Scientist: The target is ethyl tert-butyl ether degradation protein EthD from Chloroflexota: MAKMRILNIVGTDCPENEAKFDKWYNEVHIPLLFKYKGLKKVTRYRLMTASQGQGAKFLAIYEYDDKAAMDAFPNSPEFKAAIDEMNGTWKDNMFQIIWAANYQPIKTWER

The starting nanobody, numbered sequentially like the target, is: EVQLVESGGGVVQPGGSLRLSCVASRIIFEILPFAWYRQTPGNQRDWLATIRSSGKTKYADSVKGRFTVSRDNAKNTVYLQMNSLRPEDTALYYCRDEILAYWGQGTLVTVSS

Predicted structure:
């Protein structure tokens, strides 16, 4: 049975410490989040171009099999551990969350 | 799922004050940053203030010195104290969880003589 996934999409930027942010996100933040078994896939993207100079420098797409898995995550021990670590590492110079949104699937087309 | 409920809006005279509340449920409130936004008809939601889990705050220039954001972790509540209100502060006011992107339903503030 093919599943189309629920997406949580987060756009971020850290102009004062971009290299630290990018490395931390890949090596610390996502591995901690990914201990939550309901999180099925995470893909990160770097901004190439944006209309009229807008856009978050980085994009993370978090995929869940269903709404129940996504809704349970914020109260999981894995989420708490990741956010506690984030609050410690970024206590003085917080990176920016430019926007975030949740999307449910409509339809998939593949070649 | 996370639920945010704003309250405390109403009608107030110019120069007056209001305190808005945002009660959060089904989250680990104390670890999350929250923000207040406002929206006038036909416009996007404007960011006003953010409060981090540490209690550190940040404000938009348009409200700096007049608005104060605070939090009470024991009550799972974020507050917006609005002083020296002006007619241009009339809007729907929303709180938002700044990590998970959940919004409240909004509470209306009208500043009118």
């Amino acid at each position: 049975m093919a599943k189309m996934r629920i997406l949580n999409i987060v756009g971020t930027d850290c102009p004062e410490n971009e290299a630290k942010f990018d490395k931390w996100y890949n090596e610390v933040h996502i591995p901690l989040l990914f201990k939550y078994k309901g999180l099925k896939k995470v893909t990160r993207y770097r901004l190439m171009t944006a209309s009229q100079g807008q856009g978050a420098k980085f994009l993370a797409i978090y995929e869940y099999d269903d709404k129940a898995a996504m809704d349970a995550f914020p109260n999981s021990p894995e989420f708490k551990a990741a956010i506690d670590e984030m609050n410690g590492t970024w206590k003085d110079n917080m990176f920016q969350i430019i926007w975030a949104a949740n999307y449910q699937p409509i339809k998939t087309w593949e070649r | 799922e996370v639920q945010l409920v704003e309250s405390g809006g109403g009608v107030v005279q110019p120069g007056g004050s209001l305190r808005l509340s945002c009660v959060a449920s089904r989250i680990i409130f104390e670890i999350l940053p929250f923000a207040w936004y406002r929206q006038t008809p036909g416009n996007q939601r404007d960011w006003l203030a953010t409060i981090r889990s540490s209690g550190k705050t940040k404000y938009a220039d348009s409200v700096k010195g007049r608005f104060t954001v605070s939090r009470d972790n024991a009550k799972n509540t974020v507050y917006l104290q609005m002083n020296s209100l002006r007619p241009e502060d009339t809007a729907l006011y929303y709180c938002r969880d700044e990590i998970l992107a959940y919004w409240g339903q909004g509470t209306l503030v009208t500043v009118s003589s």

Colleague: All structures and outcomes here are computed predictions, with nothing measured.

Scientist: What does A101I do in the binder's CDR3?

Colleague: Predicted affinity is higher, so this becomes the current lead. Alanine touches only the target's Ala100, while isoleucine also reaches Ile97, probably burying more hydrophobic strand surface.

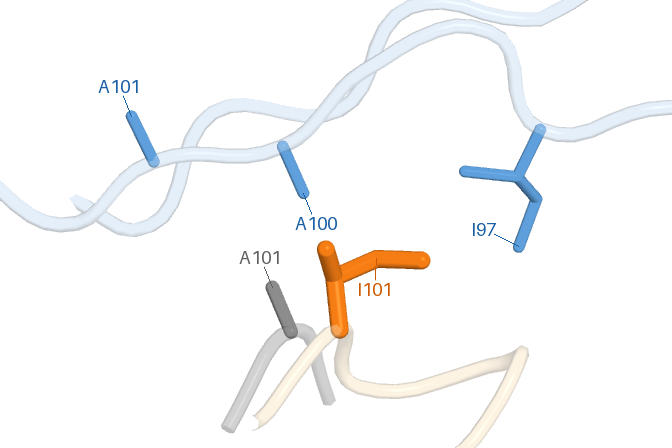
A101I beside target Ile97, Ala100 and Ala101, with the old side chain gray, the new one orange and target residues blue. Dashes in these pictures mark polar contacts in a single prediction; the discussion ignores those that don't recur across predictions.

Scientist: What about I99L+L100Y, in the same loop?

Colleague: This candidate is predicted to bind much more weakly. The pose shifts: position 99 leaves target Met86 for Asn8 and Val10, and the tyrosine adds Asn8 and Asn102 to leucine's partners, Pro74 and Phe79. The binder's Glu1 loses its salt bridge to Lys67.

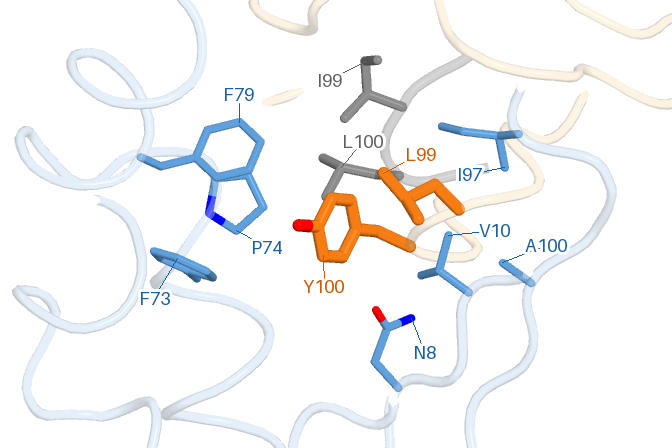
I99L+L100Y near target Asn8, Val10, Pro74 and Phe79.

Scientist: And R52G+S53G in CDR2?

Colleague: That is expected to hurt badly, and the binder cannot be placed reliably. Glycines remove the side chains that hydrogen-bond to the target: Arg52 to the Trp90 and Lys91 backbone, and Ser53 to Asn87.

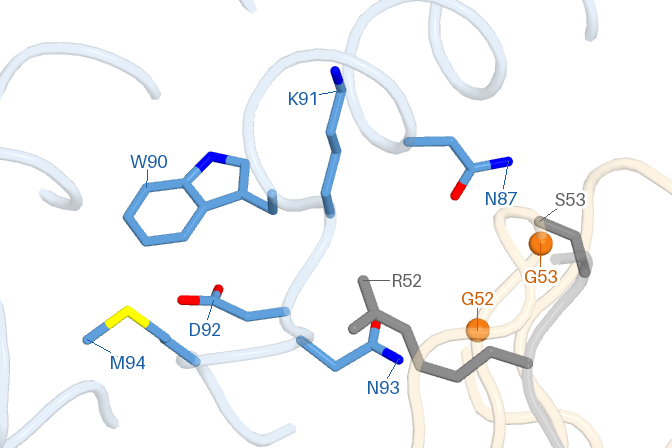
R52G+S53G near target Asn87, Trp90 and Lys91.

Scientist: How does K56R+I101A fare?

Colleague: Predicted affinity is lower. In CDR2, arginine keeps lysine's hydrogen bond to the target's Asp92 backbone, adding another to Lys91 and a salt bridge with Asp92. But alanine gives up Ile97, undoing the earlier gain, which may outweigh those additions.

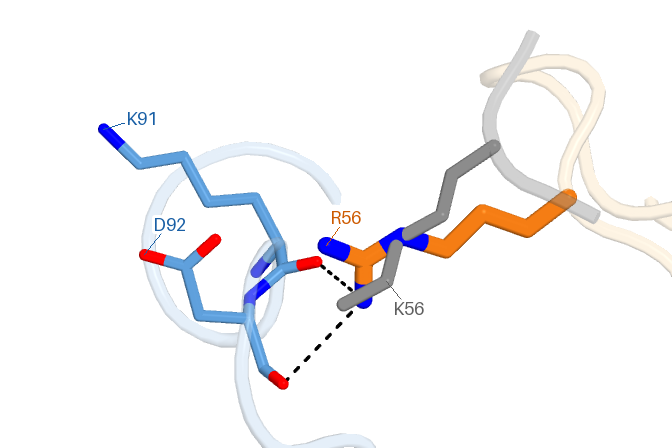
K56R beside target Lys91 and Asp92.

Scientist: Suppose we make S53G+I99M?

Colleague: Predicted affinity is far lower, with no dependable binding arrangement. The hydroxyl that bonds to target Asn87 is gone, and the isoleucine against Met86 becomes a more flexible chain. Either could be responsible.

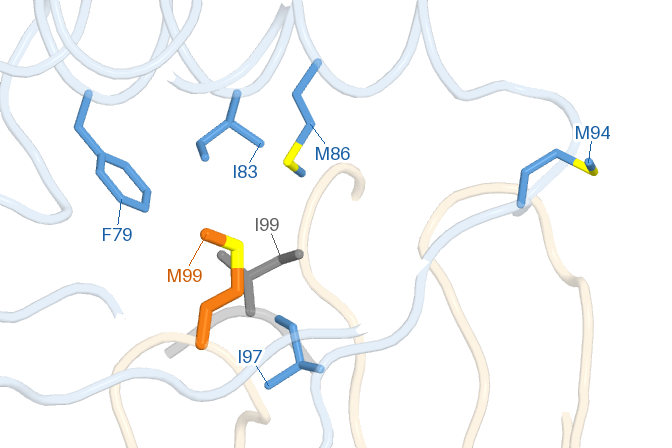
I99M near target Ile83, Met86 and Ile97.

Scientist: What happens with I31L+I101V?

Colleague: It is predicted to bind more weakly. In CDR1, leucine keeps target Ile83 and the backbone bond to Asn87, but trades Phe79 and Lys80 for Asp84. The shorter valine, like alanine, misses Ile97.

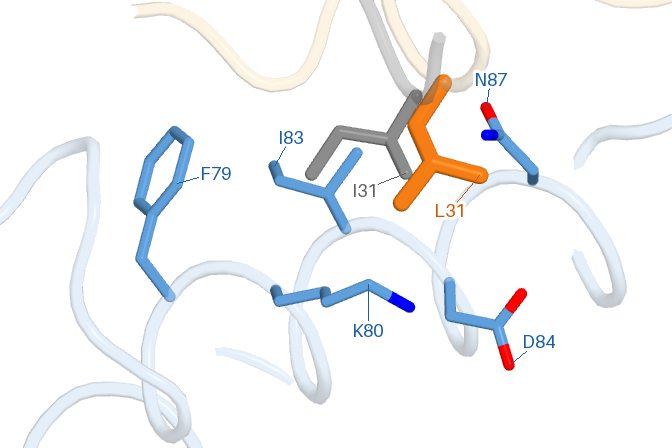
I31L near target Phe79, Lys80, Ile83 and Asp84.

Scientist: And K56L+I101K?

Colleague: The pair is expected to hurt substantially. Leucine loses the hydrogen bond to target Asp92 and finds no lasting partner. The new lysine still reaches Ile97 and Ala100, even bonding to Ile97's backbone, but its charge may suit that hydrophobic patch poorly.

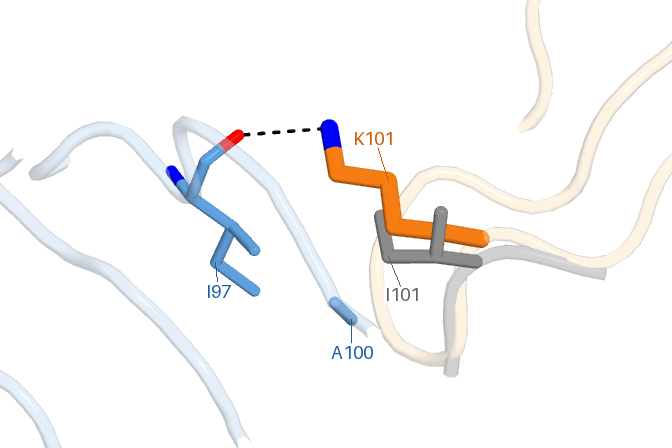
I101K beside target Ile97 and Ala100.

Scientist: What does L100Y do alone?

Colleague: Predicted affinity is much lower, and the placement becomes uncertain. Leucine sits against target Pro74 and Phe79, where a bulky ring with a hydroxyl presumably fits badly. This edit could also account for the I99L+L100Y result.

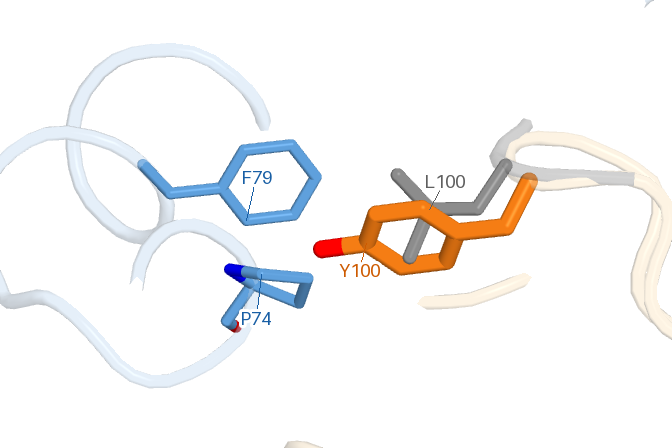
L100Y near target Pro74 and Phe79.

Scientist: How about I28S+I31N in CDR1?

Colleague: This candidate is predicted to bind more tightly and becomes the current lead, retaining A101I. Position 28 exchanges contacts with target Asn75 and Lys80 for Phe79 and a backbone-to-backbone hydrogen bond with Pro74. Asparagine gives up Phe79, keeps Ile83 and Asn87, and hydrogen-bonds to Asp84 and the Lys80 backbone. Smaller side chains may let the loop settle better, though neither edit is isolated.

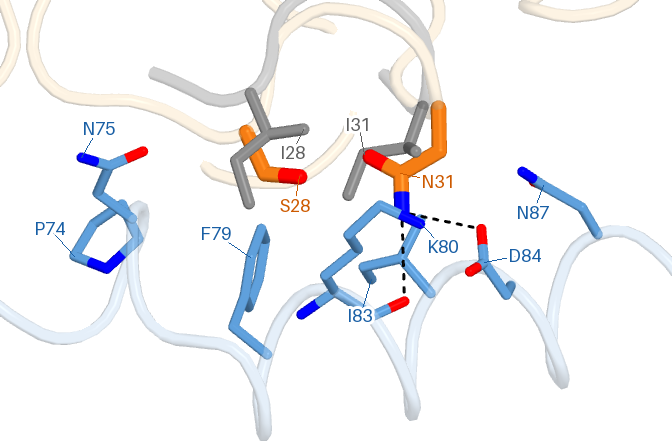
I28S+I31N near target Pro74, Phe79, Lys80, Ile83 and Asp84.

Scientist: Then N31M?

Colleague: Predicted affinity is far lower. Methionine lies against target Lys80, Ile83 and Asp84 without asparagine's side-chain hydrogen bonds, and the binder's Ile27 and Ser28 lose their contacts with Pro74. The longer chain may displace the loop.

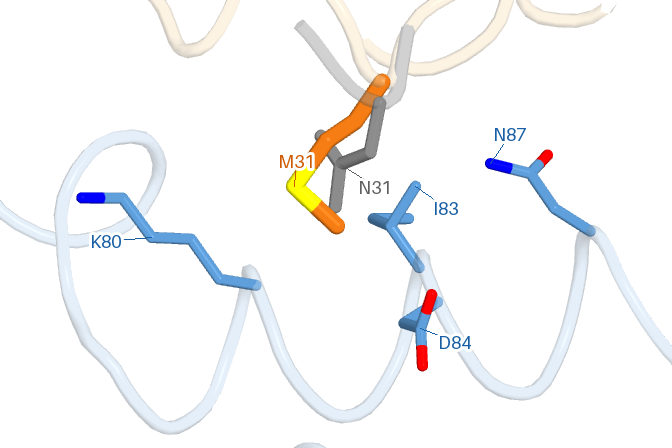
N31M beside target Lys80, Ile83 and Asp84.

Scientist: What of I27L+E30F, also in CDR1?

Colleague: That is expected to hurt greatly, leaving no trustworthy model of the complex. Beforehand, the binder's Ile27 rests on target Pro74 and its Glu30 only grazes Lys80. Those contacts don't reveal which edit matters.

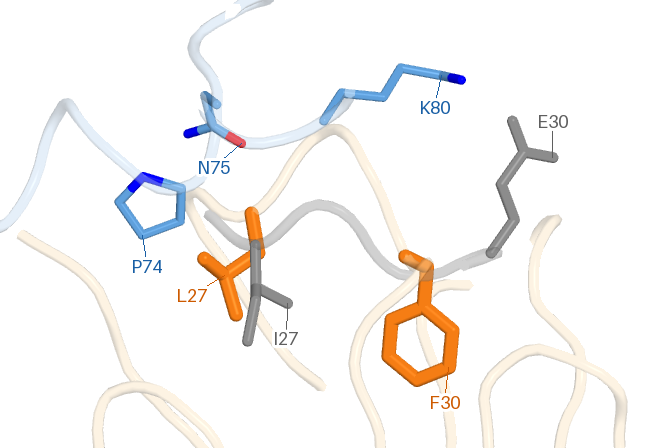
I27L+E30F near target Pro74, Asn75 and Lys80.

Scientist: And E30S+N31V?

Colleague: Predicted affinity is higher, making this the current lead, with I28S and A101I retained. Serine, like glutamate, just brushes target Lys80. Valine nestles against Lys80 and Ile83 and keeps the backbone bond to Asn87, so asparagine's side-chain bonds appear dispensable. Elsewhere, the binder's Ser28 gains a hydrogen bond to Pro74, and its Arg52 engages Asp92. Compactness may help, but the edits share the credit.

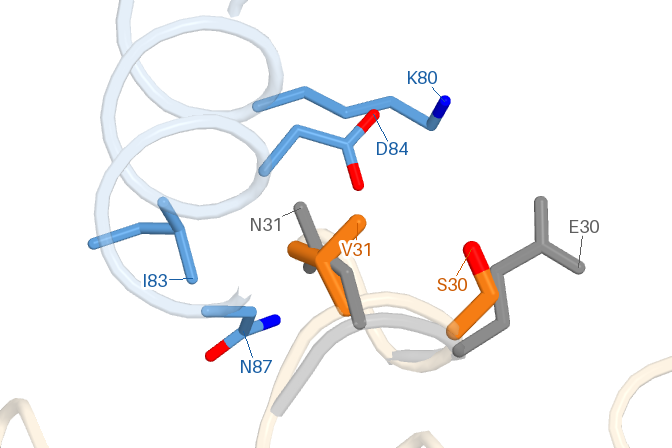
E30S+N31V near target Lys80, Ile83, Asp84 and Asn87.

Scientist: What does S53H+I99W give?

Colleague: It is predicted to bind more weakly. Histidine touches target Asn87 without serine's hydrogen bond. Tryptophan adds Ile83 and Met94 to isoleucine's partners, Met86 and Ile97, but the binder's Ile101 loses Ile97 and its Glu1 salt bridge breaks. The large ring may unsettle its neighbors.

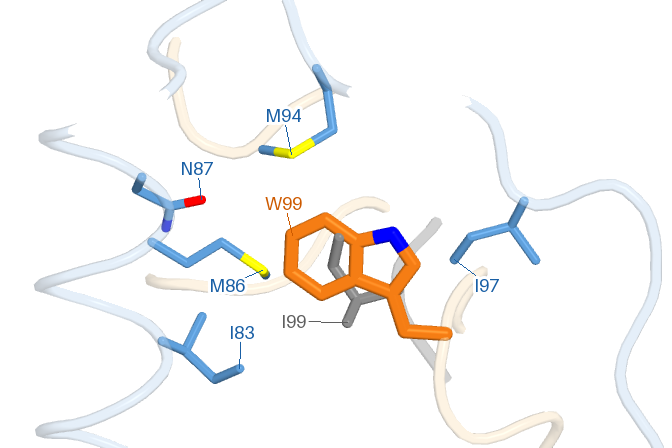
I99W among target Ile83, Met86, Met94 and Ile97.

Scientist: How does R26P+I27L in CDR1 compare?

Colleague: Predicted affinity is lower. Proline contacts target Asn75, which arginine only skims, and leucine keeps Pro74. The binder's distant Arg52 loses its bond to the Asp92 backbone, but the local contacts offer no clear explanation.

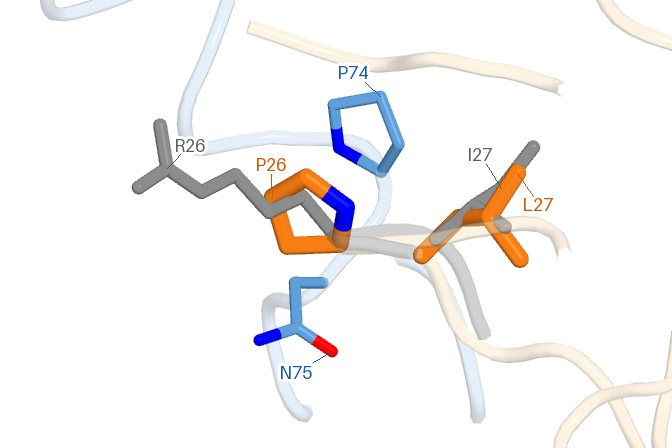
R26P+I27L beside target Pro74 and Asn75.

Scientist: And R26Y by itself?

Colleague: It is expected to hurt considerably. Tyrosine makes fuller contact with target Pro74, yet the binder's Glu1 loses both Lys67 and Asp71. A side chain with little direct contact may still influence how this end of the binder sits.

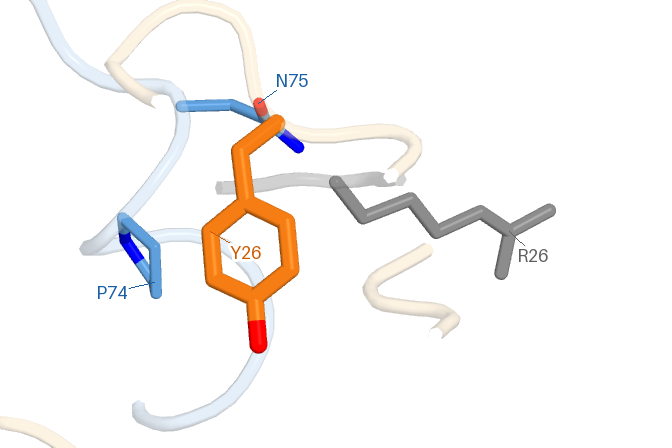
R26Y beside target Pro74 and Asn75.

Scientist: What about R52K+S53G?

Colleague: This candidate is predicted to bind more weakly. Lysine turns to the target's Lys91 backbone and Asn93, abandoning arginine's salt bridge with Asp92, and the binder's Lys56 loses its own bridge there. Glycine drops the Asn87 bond. Positive charge alone seems insufficient, though the glycine complicates that reading.

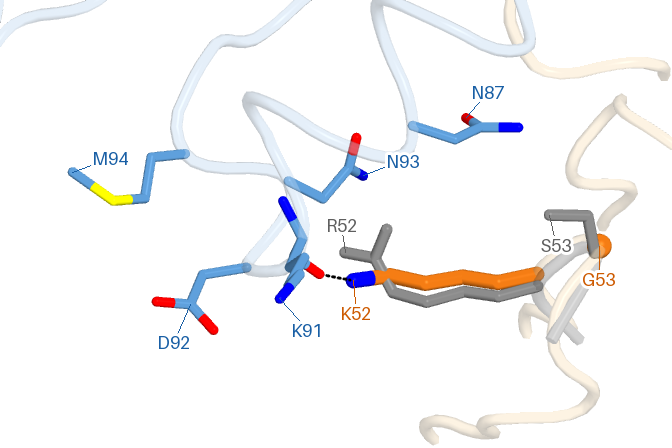
R52K+S53G near target Asn87, Lys91, Asp92 and Asn93.

Scientist: And R26L+R52N?

Colleague: Predicted affinity is much lower. Leucine stays as peripheral as the arginine it replaces, while the short, neutral asparagine hardly reaches target Asp92 and cannot form a salt bridge. The binder also loses its Glu1 bridge to Lys67 and Ser28's backbone bond to Pro74.

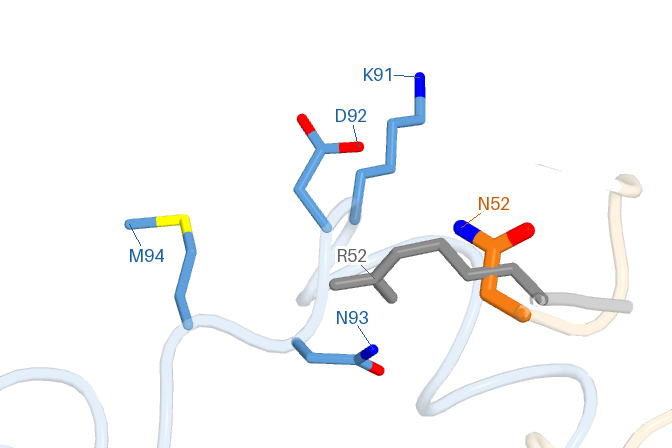
R52N near target Lys91, Asp92 and Asn93.

Scientist: What happens with S28L+E98I?

Colleague: It is predicted to bind far more weakly. Leucine touches target Pro74, Asn75 and Lys80, but serine's hydrogen bonds to Pro74 give way to a backbone bond with Asn75, and the binder's Glu1 disengages. In CDR3, position 98 only grazes Ile97 either way. Bulk at 28 is a plausible cause, though not isolated.

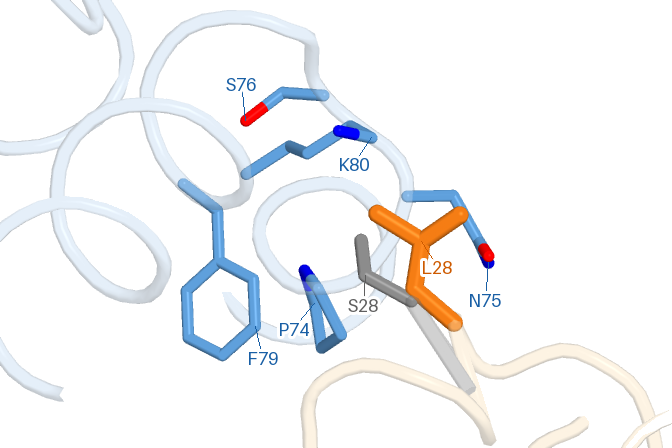
S28L near target Pro74, Asn75, Phe79 and Lys80.

Scientist: And L32V+I99F?

Colleague: That is expected to hurt badly, and no reliable pose emerges. Valine shortens the CDR1 side chain touching target Phe79, while phenylalanine enlarges the one against Met86 and Ile97. Either could spoil the fit.

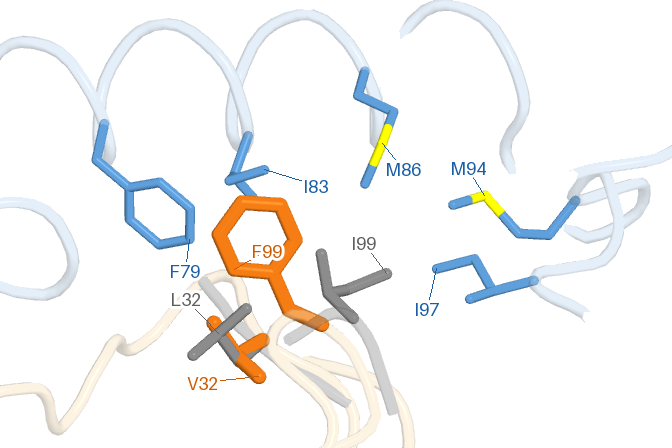
L32V+I99F overlaid on the current lead's pose, near target Phe79, Met86 and Ile97.

Scientist: Which design comes out best overall?

Colleague: The one carrying I28S+E30S+I31V+A101I relative to the start. Its predicted affinity is far higher, and its interface is modelled with confidence: EVQLVESGGGVVQPGGSLRLSCVASRISFSVLPFAWYRQTPGNQRDWLATIRSSGKTKYADSVKGRFTVSRDNAKNTVYLQMNSLRPEDTALYYCRDEILIYWGQGTLVTVSS

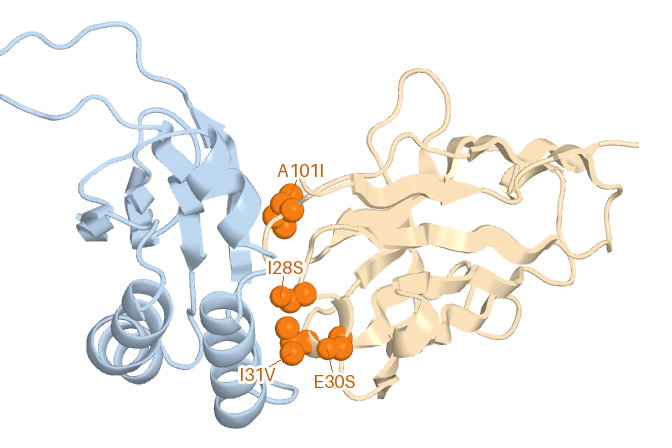
The final complex, with the target pale blue, the binder pale orange and side chains that differ from the start as orange spheres.

Scientist: So what does this target want from a binder?

Colleague: The predictions favor aliphatic side chains on its hydrophobic surface: the binder's Ile101 against target Ile97 and Ala100, Ile99 against Met86 and Ile97, Leu100 against Pro74 and Phe79, and Leu32 against Phe79. In CDR1, they favor compact residues, with Ser28 bonding to target Pro74 and Val31 against Lys80 and Ile83, alongside Ser30, Ile27 and Arg26.

Around the edges, they favor the binder's Arg52 and Lys56 pairing with target Asp92, Ser53 bonding to Asn87, and Glu1 pairing with Lys67.

They disfavor tyrosine at binder positions 26 or 100, methionine at 31, and a side chain at 101 too short to reach target Ile97. Candidates with aromatics at 99 or replacements at 52 or 53 also fare worse, though always with another edit present. Extra contacts appear to help only when the existing ones stay largely in place.